# Mutating a minibinder against a bacterial nucleoside phosphorylase

The starting design is a 72-residue minibinder that lays two helices against a bacterial pyrimidine/purine nucleoside phosphorylase.

Target: MSSFPIQFTGVTVTAKANVYFDGNVVSHIVAFPDGTRKTLGLIRPGSYHFGTSAAERMEIVAGSCRVTLDREIVTNEYAAGSHFDVPAHSGFTIEVKEGITEYICSYLS

Starting binder: GLEEDEAMAKVYNKIYEIKKNLGLSNEEYLKFAQKFFKEFYRERKERKVKKKGYEKLMKEILKKLLKELLAQ

Co-folded model of the target and the binder:
């Protein structure tokens, strides 16, 4: 369990954001010295689908969301301090009902 | 795996436009996106498509899937 606040040091952040879904999802790539990458993102209210190539971990930093994995019927809720994993070659649907949900996406290769 | 990068963001945004252009419900859009990205990532890997080829691949898969969707 991470203590507060979650911080990355010694990293390179690409200043130009990736902007999705008419601006409702925005993220930045964070590169680590060991060559791995994560993304930090913000999600405004709405329902969105993301596909996966590699397996991913989605850590929720702030807010909450409802998530249905492509291979499952069950929708689970996640709040700050929780996470969900998505298999490779799959995907997930994420719904944010209000406010802004913030996440860290890591790749589980 | 996912390059949440500019090339992929363009693909996601074009697929999102389908929802608006065809007046799809959230459920219809999400099913369509799920099918599209499953096929897109598979073909990208199998054909070793580089970032500058994403738009062409996307259009190819969209043409197929939209034909199937509109035939229903």
């Amino acid at each position: 369990m991470s203590s507060f606040p979650i911080q990355f040091t010694g990293v390179t952040v690409t200043a130009k954001a990736n902007v999705y879904f008419d601006g409702n999802v925005v993220s930045h790539i964070v590169a680590f010295p060991d060559g791995t990458r994560k993304t930090l993102g913000l999600i405004r209210p709405g329902s969105y689908h993301f596909g996966t190539s590699a397996a991913e971990r989605m850590e929720i930093v702030a807010g909450s969301c409802r998530v249905t994995l492509d291979r499952e019927i069950v929708t689970n809720e996640y709040a700050a301090g929780s996470h969900f994993d998505v298999p490779a070659h799959s995907g997930f649907t994420i719904e944010v009902k209000e406010g802004i949900t913030e996440y860290i996406c890591s790749y589980l290769s | 795996g996912l390059e949440e990068d500019e090339a992929m963001a363009k693909v996601y945004n074009k697929i999102y436009e389908i929802k608006k252009n065809l007046g799809l419900s959230n459920e219809e859009y999400l099913k369509f996106a799920q099918k599209f990205f499953k096929e897109f990532y598979r073909e990208r890997k199998e054909r070793k498509v580089k970032k500058k080829g994403y738009e062409k691949l996307m259009k190819e898969i969209l043409k197929k899937l939209l034909k199937e969707l509109l035939a229903q």

Helix 1 runs along the target's Asn18 to Asp22. The binder's Tyr12 nestles against aromatic rings there, Asn13 hydrogen-bonds to the backbone, and Lys20 forms a salt bridge with Asp22. Helix 2 covers the target strand from Ser47 to Thr52 and reaches His89.

All structures and outcomes here come from a structural model, so they are plausible but untested predictions. Each mutant is made from, and compared with, the incumbent, the best design so far.

## What does D5A do?

Predicted binding is much weaker. Asp5, in helix 1, only grazes the target's Asn18, Tyr20 and Ile29, and alanine makes no lasting contact. The binder also shifts position, and its Leu30 leaves the target's Ser47. The aspartate may help set the pose, though such light contacts hardly explain the loss.

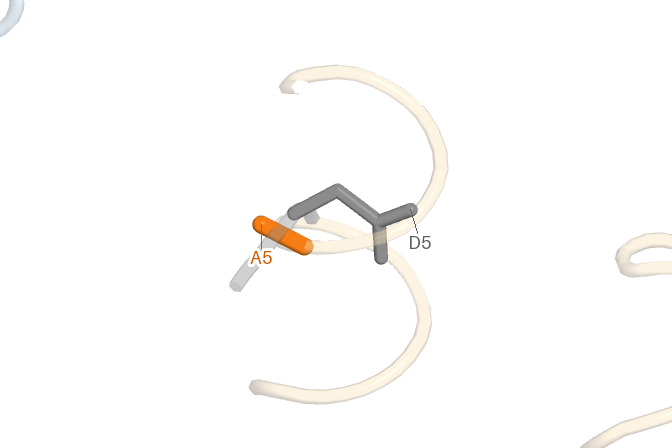
D5A, with the old binder overlaid on the new pose, the old side chain gray and the new one orange; target residues, blue in close-ups, are too distant to appear. The close-ups each come from a single predicted structure, whose polar contacts are dashed; the text goes by what most predictions agree on, which may be fewer bonds.

## How does N13E fare?

This mutant is predicted to bind far more weakly. Asn13 in helix 1 hydrogen-bonds to the backbone of the target's Val19 and Phe21 and rests on Tyr20. Glutamate keeps none of this, probably because it is longer and cannot donate hydrogen bonds as an amide does.

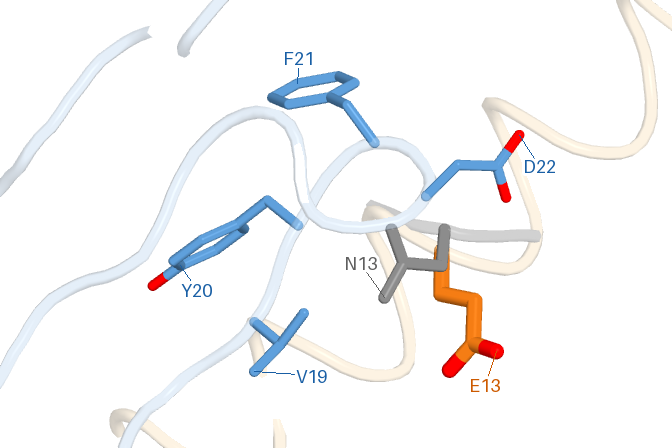
N13E beside the target's Val19, Tyr20, Phe21 and Asp22.

## What happens with E4Q?

It weakens predicted binding. Glu4, early in helix 1, lies against the target's Thr39 and bonds through its own backbone to Asn18. Glutamine keeps Thr39 and adds Ile29 but loses the hydrogen bond, which may matter more than the added packing.

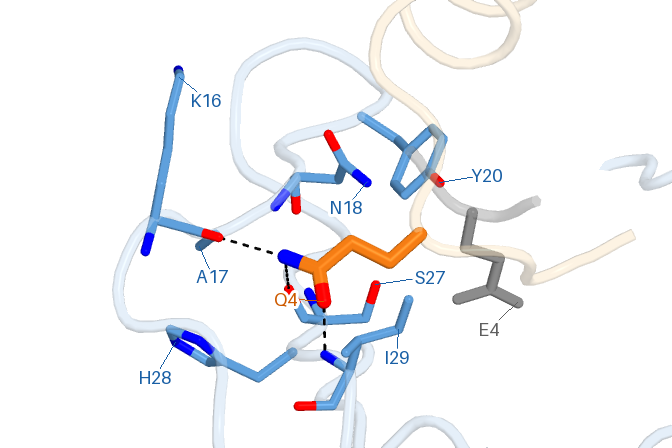
E4Q with nearby target residues, including Asn18, Tyr20 and Ile29.

## What comes of A33Y?

Predicted binding becomes far weaker. Ala33 in helix 2 sits directly on the target's His49, and with tyrosine the model cannot place the binder reliably. A ring probably needs more room than this spot offers.

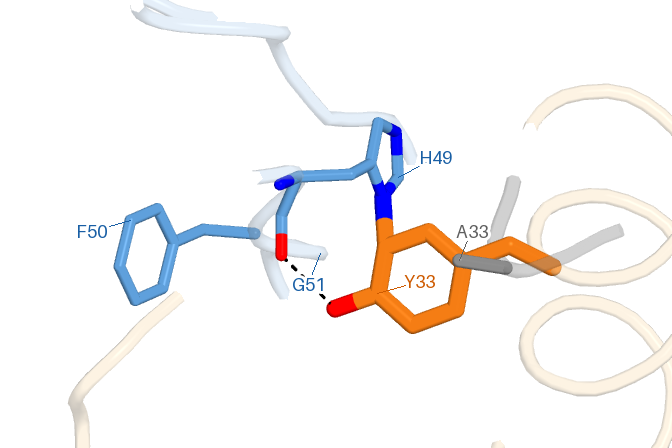
A33Y near the target's His49, Phe50 and Gly51.

## How about Y41N?

Predicted binding is stronger, and the mutant becomes the incumbent. Tyr41 in helix 2 lies on the target's Gly51 and Thr52. Asparagine instead packs against His89 and hydrogen-bonds to the backbone of His89 and Ser90, a job that suits a short amide.

The helix seems to resettle too. The binder's Tyr29 engages the target's Tyr48 and His49, and its Phe37 reaches Gly51, although its Gln34 loses some contacts.

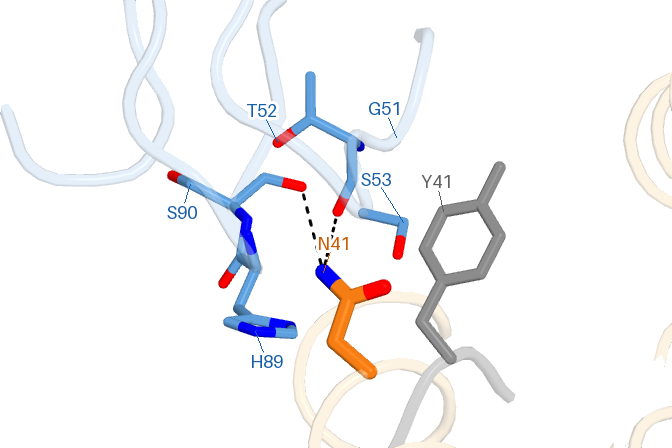
Y41N among the target's Gly51, Thr52, His89 and Ser90.

## What does E3S change?

It strengthens predicted binding and joins Y41N in the incumbent. Neither glutamate nor serine at this spot near the start of helix 1 holds on to the target, so the effect looks indirect. The binder's Glu4 and Arg44 gain hydrogen bonds to the target's Ser53, and its Asp5 forms a salt bridge with the target's Arg37.

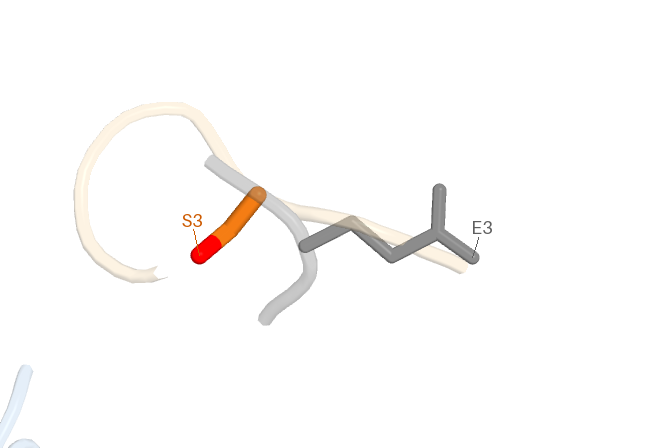
E3S, with no target residue near enough to draw.

## Where does F37Y lead?

To much weaker predicted binding. In helix 2, both rings press on the target's His49 and Gly51, so the contacts don't explain the difference. The added hydroxyl may be crowded, or buried without a partner.

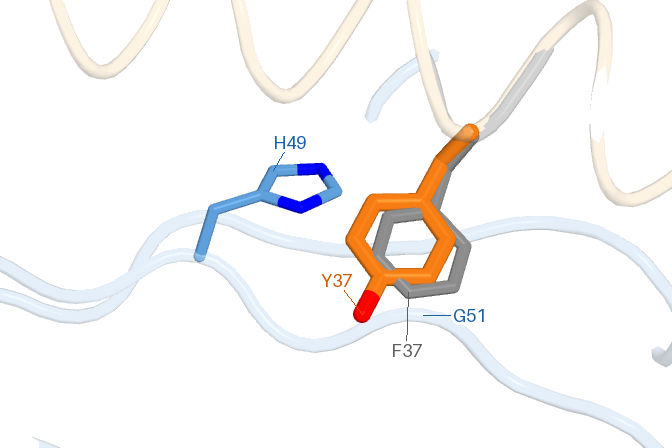
F37Y with the target's His49 and Gly51.

## What is the effect of N26S?

The model predicts far weaker binding. Asn26, early in helix 2, touches the target's Ser47, and the shorter serine does not stay in contact. The binder's Tyr29 also leaves the target's Tyr48 and its Lys20 stops packing on Asp22, despite gains at the binder's Gln34 and Lys45. Side-chain length or shape here may help seat the helix.

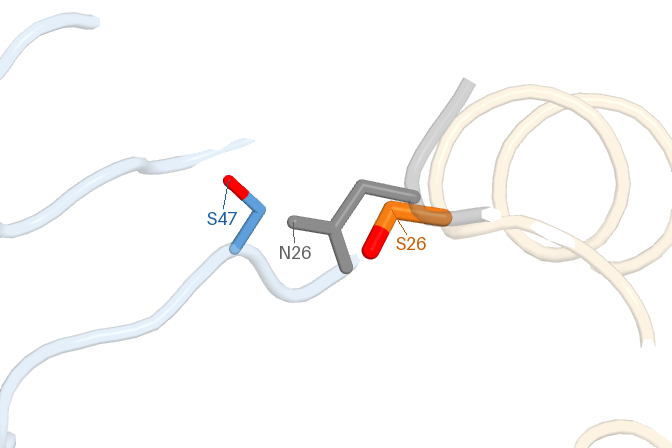
N26S next to the target's Ser47.

## How does E6R turn out?

Much weaker binding is predicted. Glu6 in helix 1 just brushes the target's Lys16 and Asn18. Arginine adds hydrogen bonds to Ala17 and Asn18 but brings its positive charge close to Lys16. The binder's tip finds new contacts while its Asp5 loses the salt bridge to the target's Arg37. Repulsion and this rearrangement plausibly outweigh the gains.

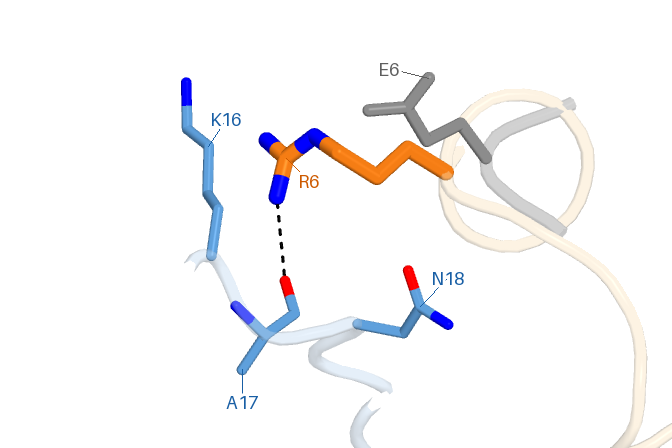
E6R beside the target's Lys16, Ala17 and Asn18.

## What does Y29V do?

It leaves predicted binding far weaker. Tyr29 in helix 2 packs against the target's Tyr48 and hydrogen-bonds to the backbone of His49. With valine, no convincing arrangement of the complex emerges, presumably because it has neither the ring's reach nor its hydroxyl.

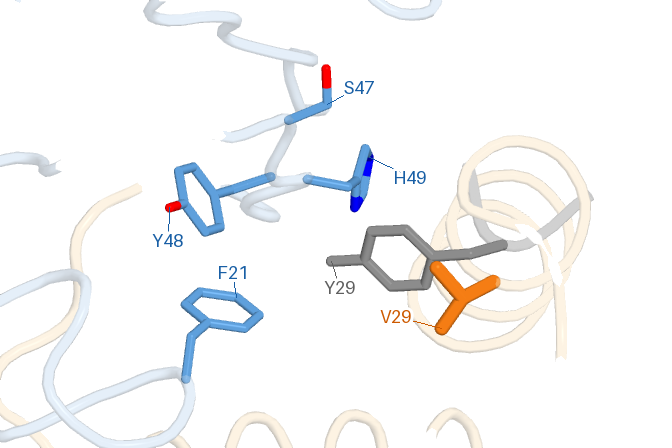
Y29V near the target's Phe21, Ser47, Tyr48 and His49.

## What happens with M8Y?

Predicted binding grows stronger, so M8Y enters the incumbent alongside E3S and Y41N. Met8 in helix 1 only skims the target's Gly51, whereas tyrosine spreads over Gly51, Thr52 and Ser53. A flat ring likely suits the backbone that glycine leaves exposed.

Elsewhere, the binder's Arg44 trades the target's Ser53 for His89, and its Gln34 bonds to Thr93. The binder's Asn41 gives up its bond to the target's Ser90.

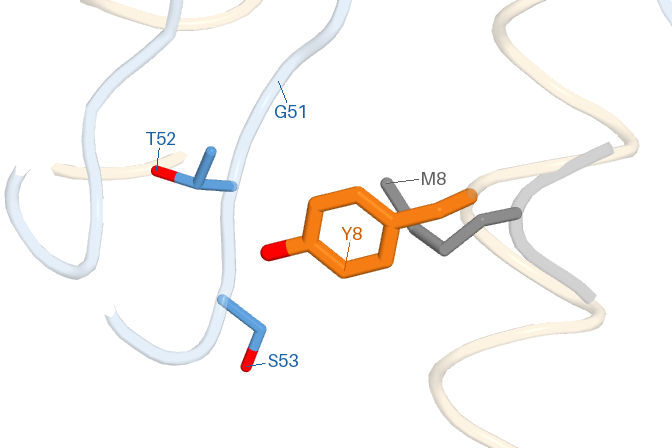
M8Y with the target's Gly51, Thr52 and Ser53.

## How does F37L fare?

Binding is predicted to be weaker. Leucine still meets the target's His49 and Gly51, but across in helix 1 the binder's Tyr12 loses the target's Tyr20. Taken with F37Y, this suggests that the site prefers a flat ring with no polar tip.

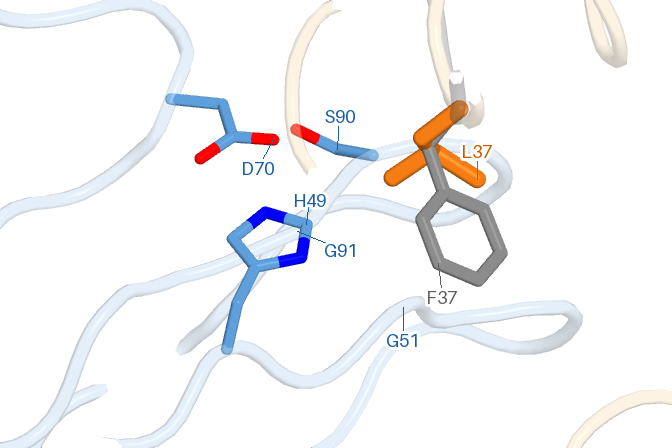
F37L with nearby target residues, including His49, Gly51 and Asp70.

## What comes of N26D?

Predicted binding is about the same, and the incumbent stays. Asparagine and aspartate both only graze the target's Ser47 in this design. Aspartate keeps the shape that serine lacked, so shape may count for more than charge here.

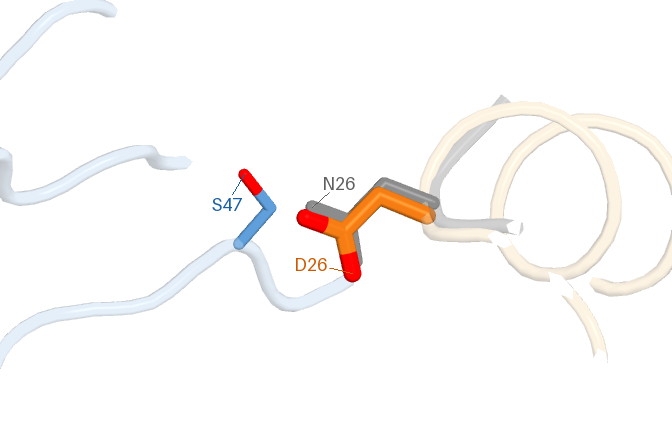
N26D next to the target's Ser47.

## How about A33I?

Predicted binding turns much weaker. Isoleucine touches the target's His49 just as alanine does, but the binder's Tyr29 comes off the target's Tyr48. The branched side chain may prop helix 2 away from the strand.

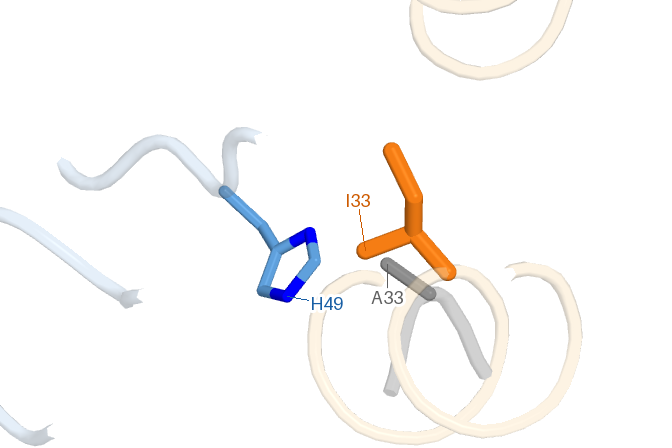
A33I beside the target's His49.

## What does A33L change?

This mutant's predicted binding is also far weaker. Leucine keeps the contact with the target's His49, yet the binder's Tyr29 loses both its packing on Tyr48 and its hydrogen bond to His49. With tyrosine, isoleucine and leucine all costly, bulk is the likely problem.

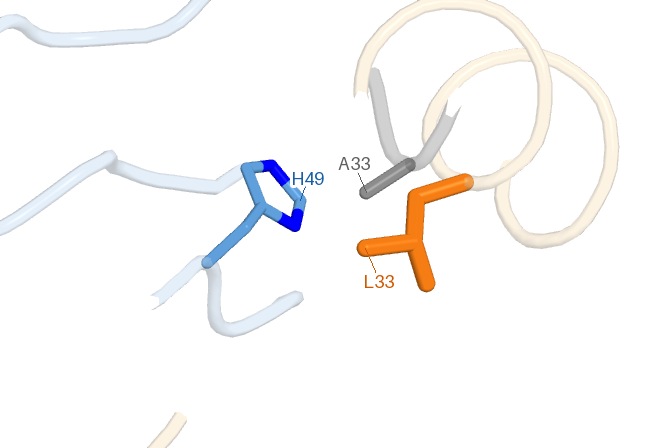
A33L beside the target's His49.

## Where does A9Q lead?

Predicted binding is essentially unchanged, so the incumbent stands. Ala9 in helix 1 rests on the target's Tyr20. Glutamine keeps that contact and adds hydrogen bonds to Asn18 and Tyr20, which may merely replace bonds to water.

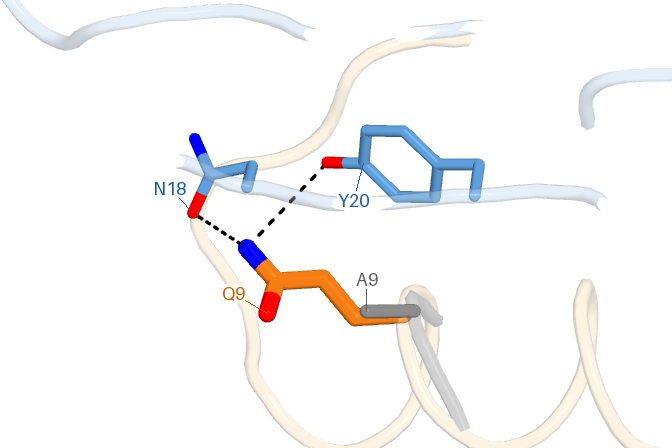
A9Q with the target's Asn18 and Tyr20.

## What this target wants

The best design carries E3S, M8Y and Y41N. It has a confidently modelled interface and much stronger predicted binding than the start.

Final binder: GLSEDEAYAKVYNKIYEIKKNLGLSNEEYLKFAQKFFKEFNRERKERKVKKKGYEKLMKEILKKLLKELLAQ

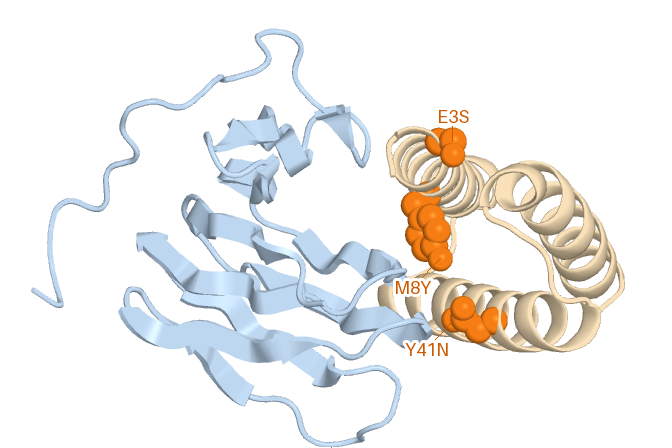
The final complex, with the target pale blue, the binder pale orange and the mutated side chains as orange spheres.

On helix 1, the predictions favor a tyrosine at position 8 over the target's Gly51 to Ser53, and an asparagine at 13 to bond with the backbone of Val19 and Phe21. The binder's Tyr12, Tyr16 and Lys20 also carry the interface around the target's Phe21 and Asp22, though they were never varied. Position 9 accepts alanine or glutamine.

On helix 2, they favor tyrosine at 29, a small alanine at 33 and phenylalanine at 37, all fitted around the target's His49. Asparagine suits position 41, where it joins the binder's Arg44 against the target's His89. Asparagine or aspartate serves at 26.

The changes to avoid are bulk at 33, valine at 29, tyrosine or leucine at 37, serine at 26, glutamate at 13, and arginine at 6 beside the target's Lys16. The start of helix 1 is sensitive despite its light contacts: the predictions favor serine at 3 while keeping Glu4 and Asp5.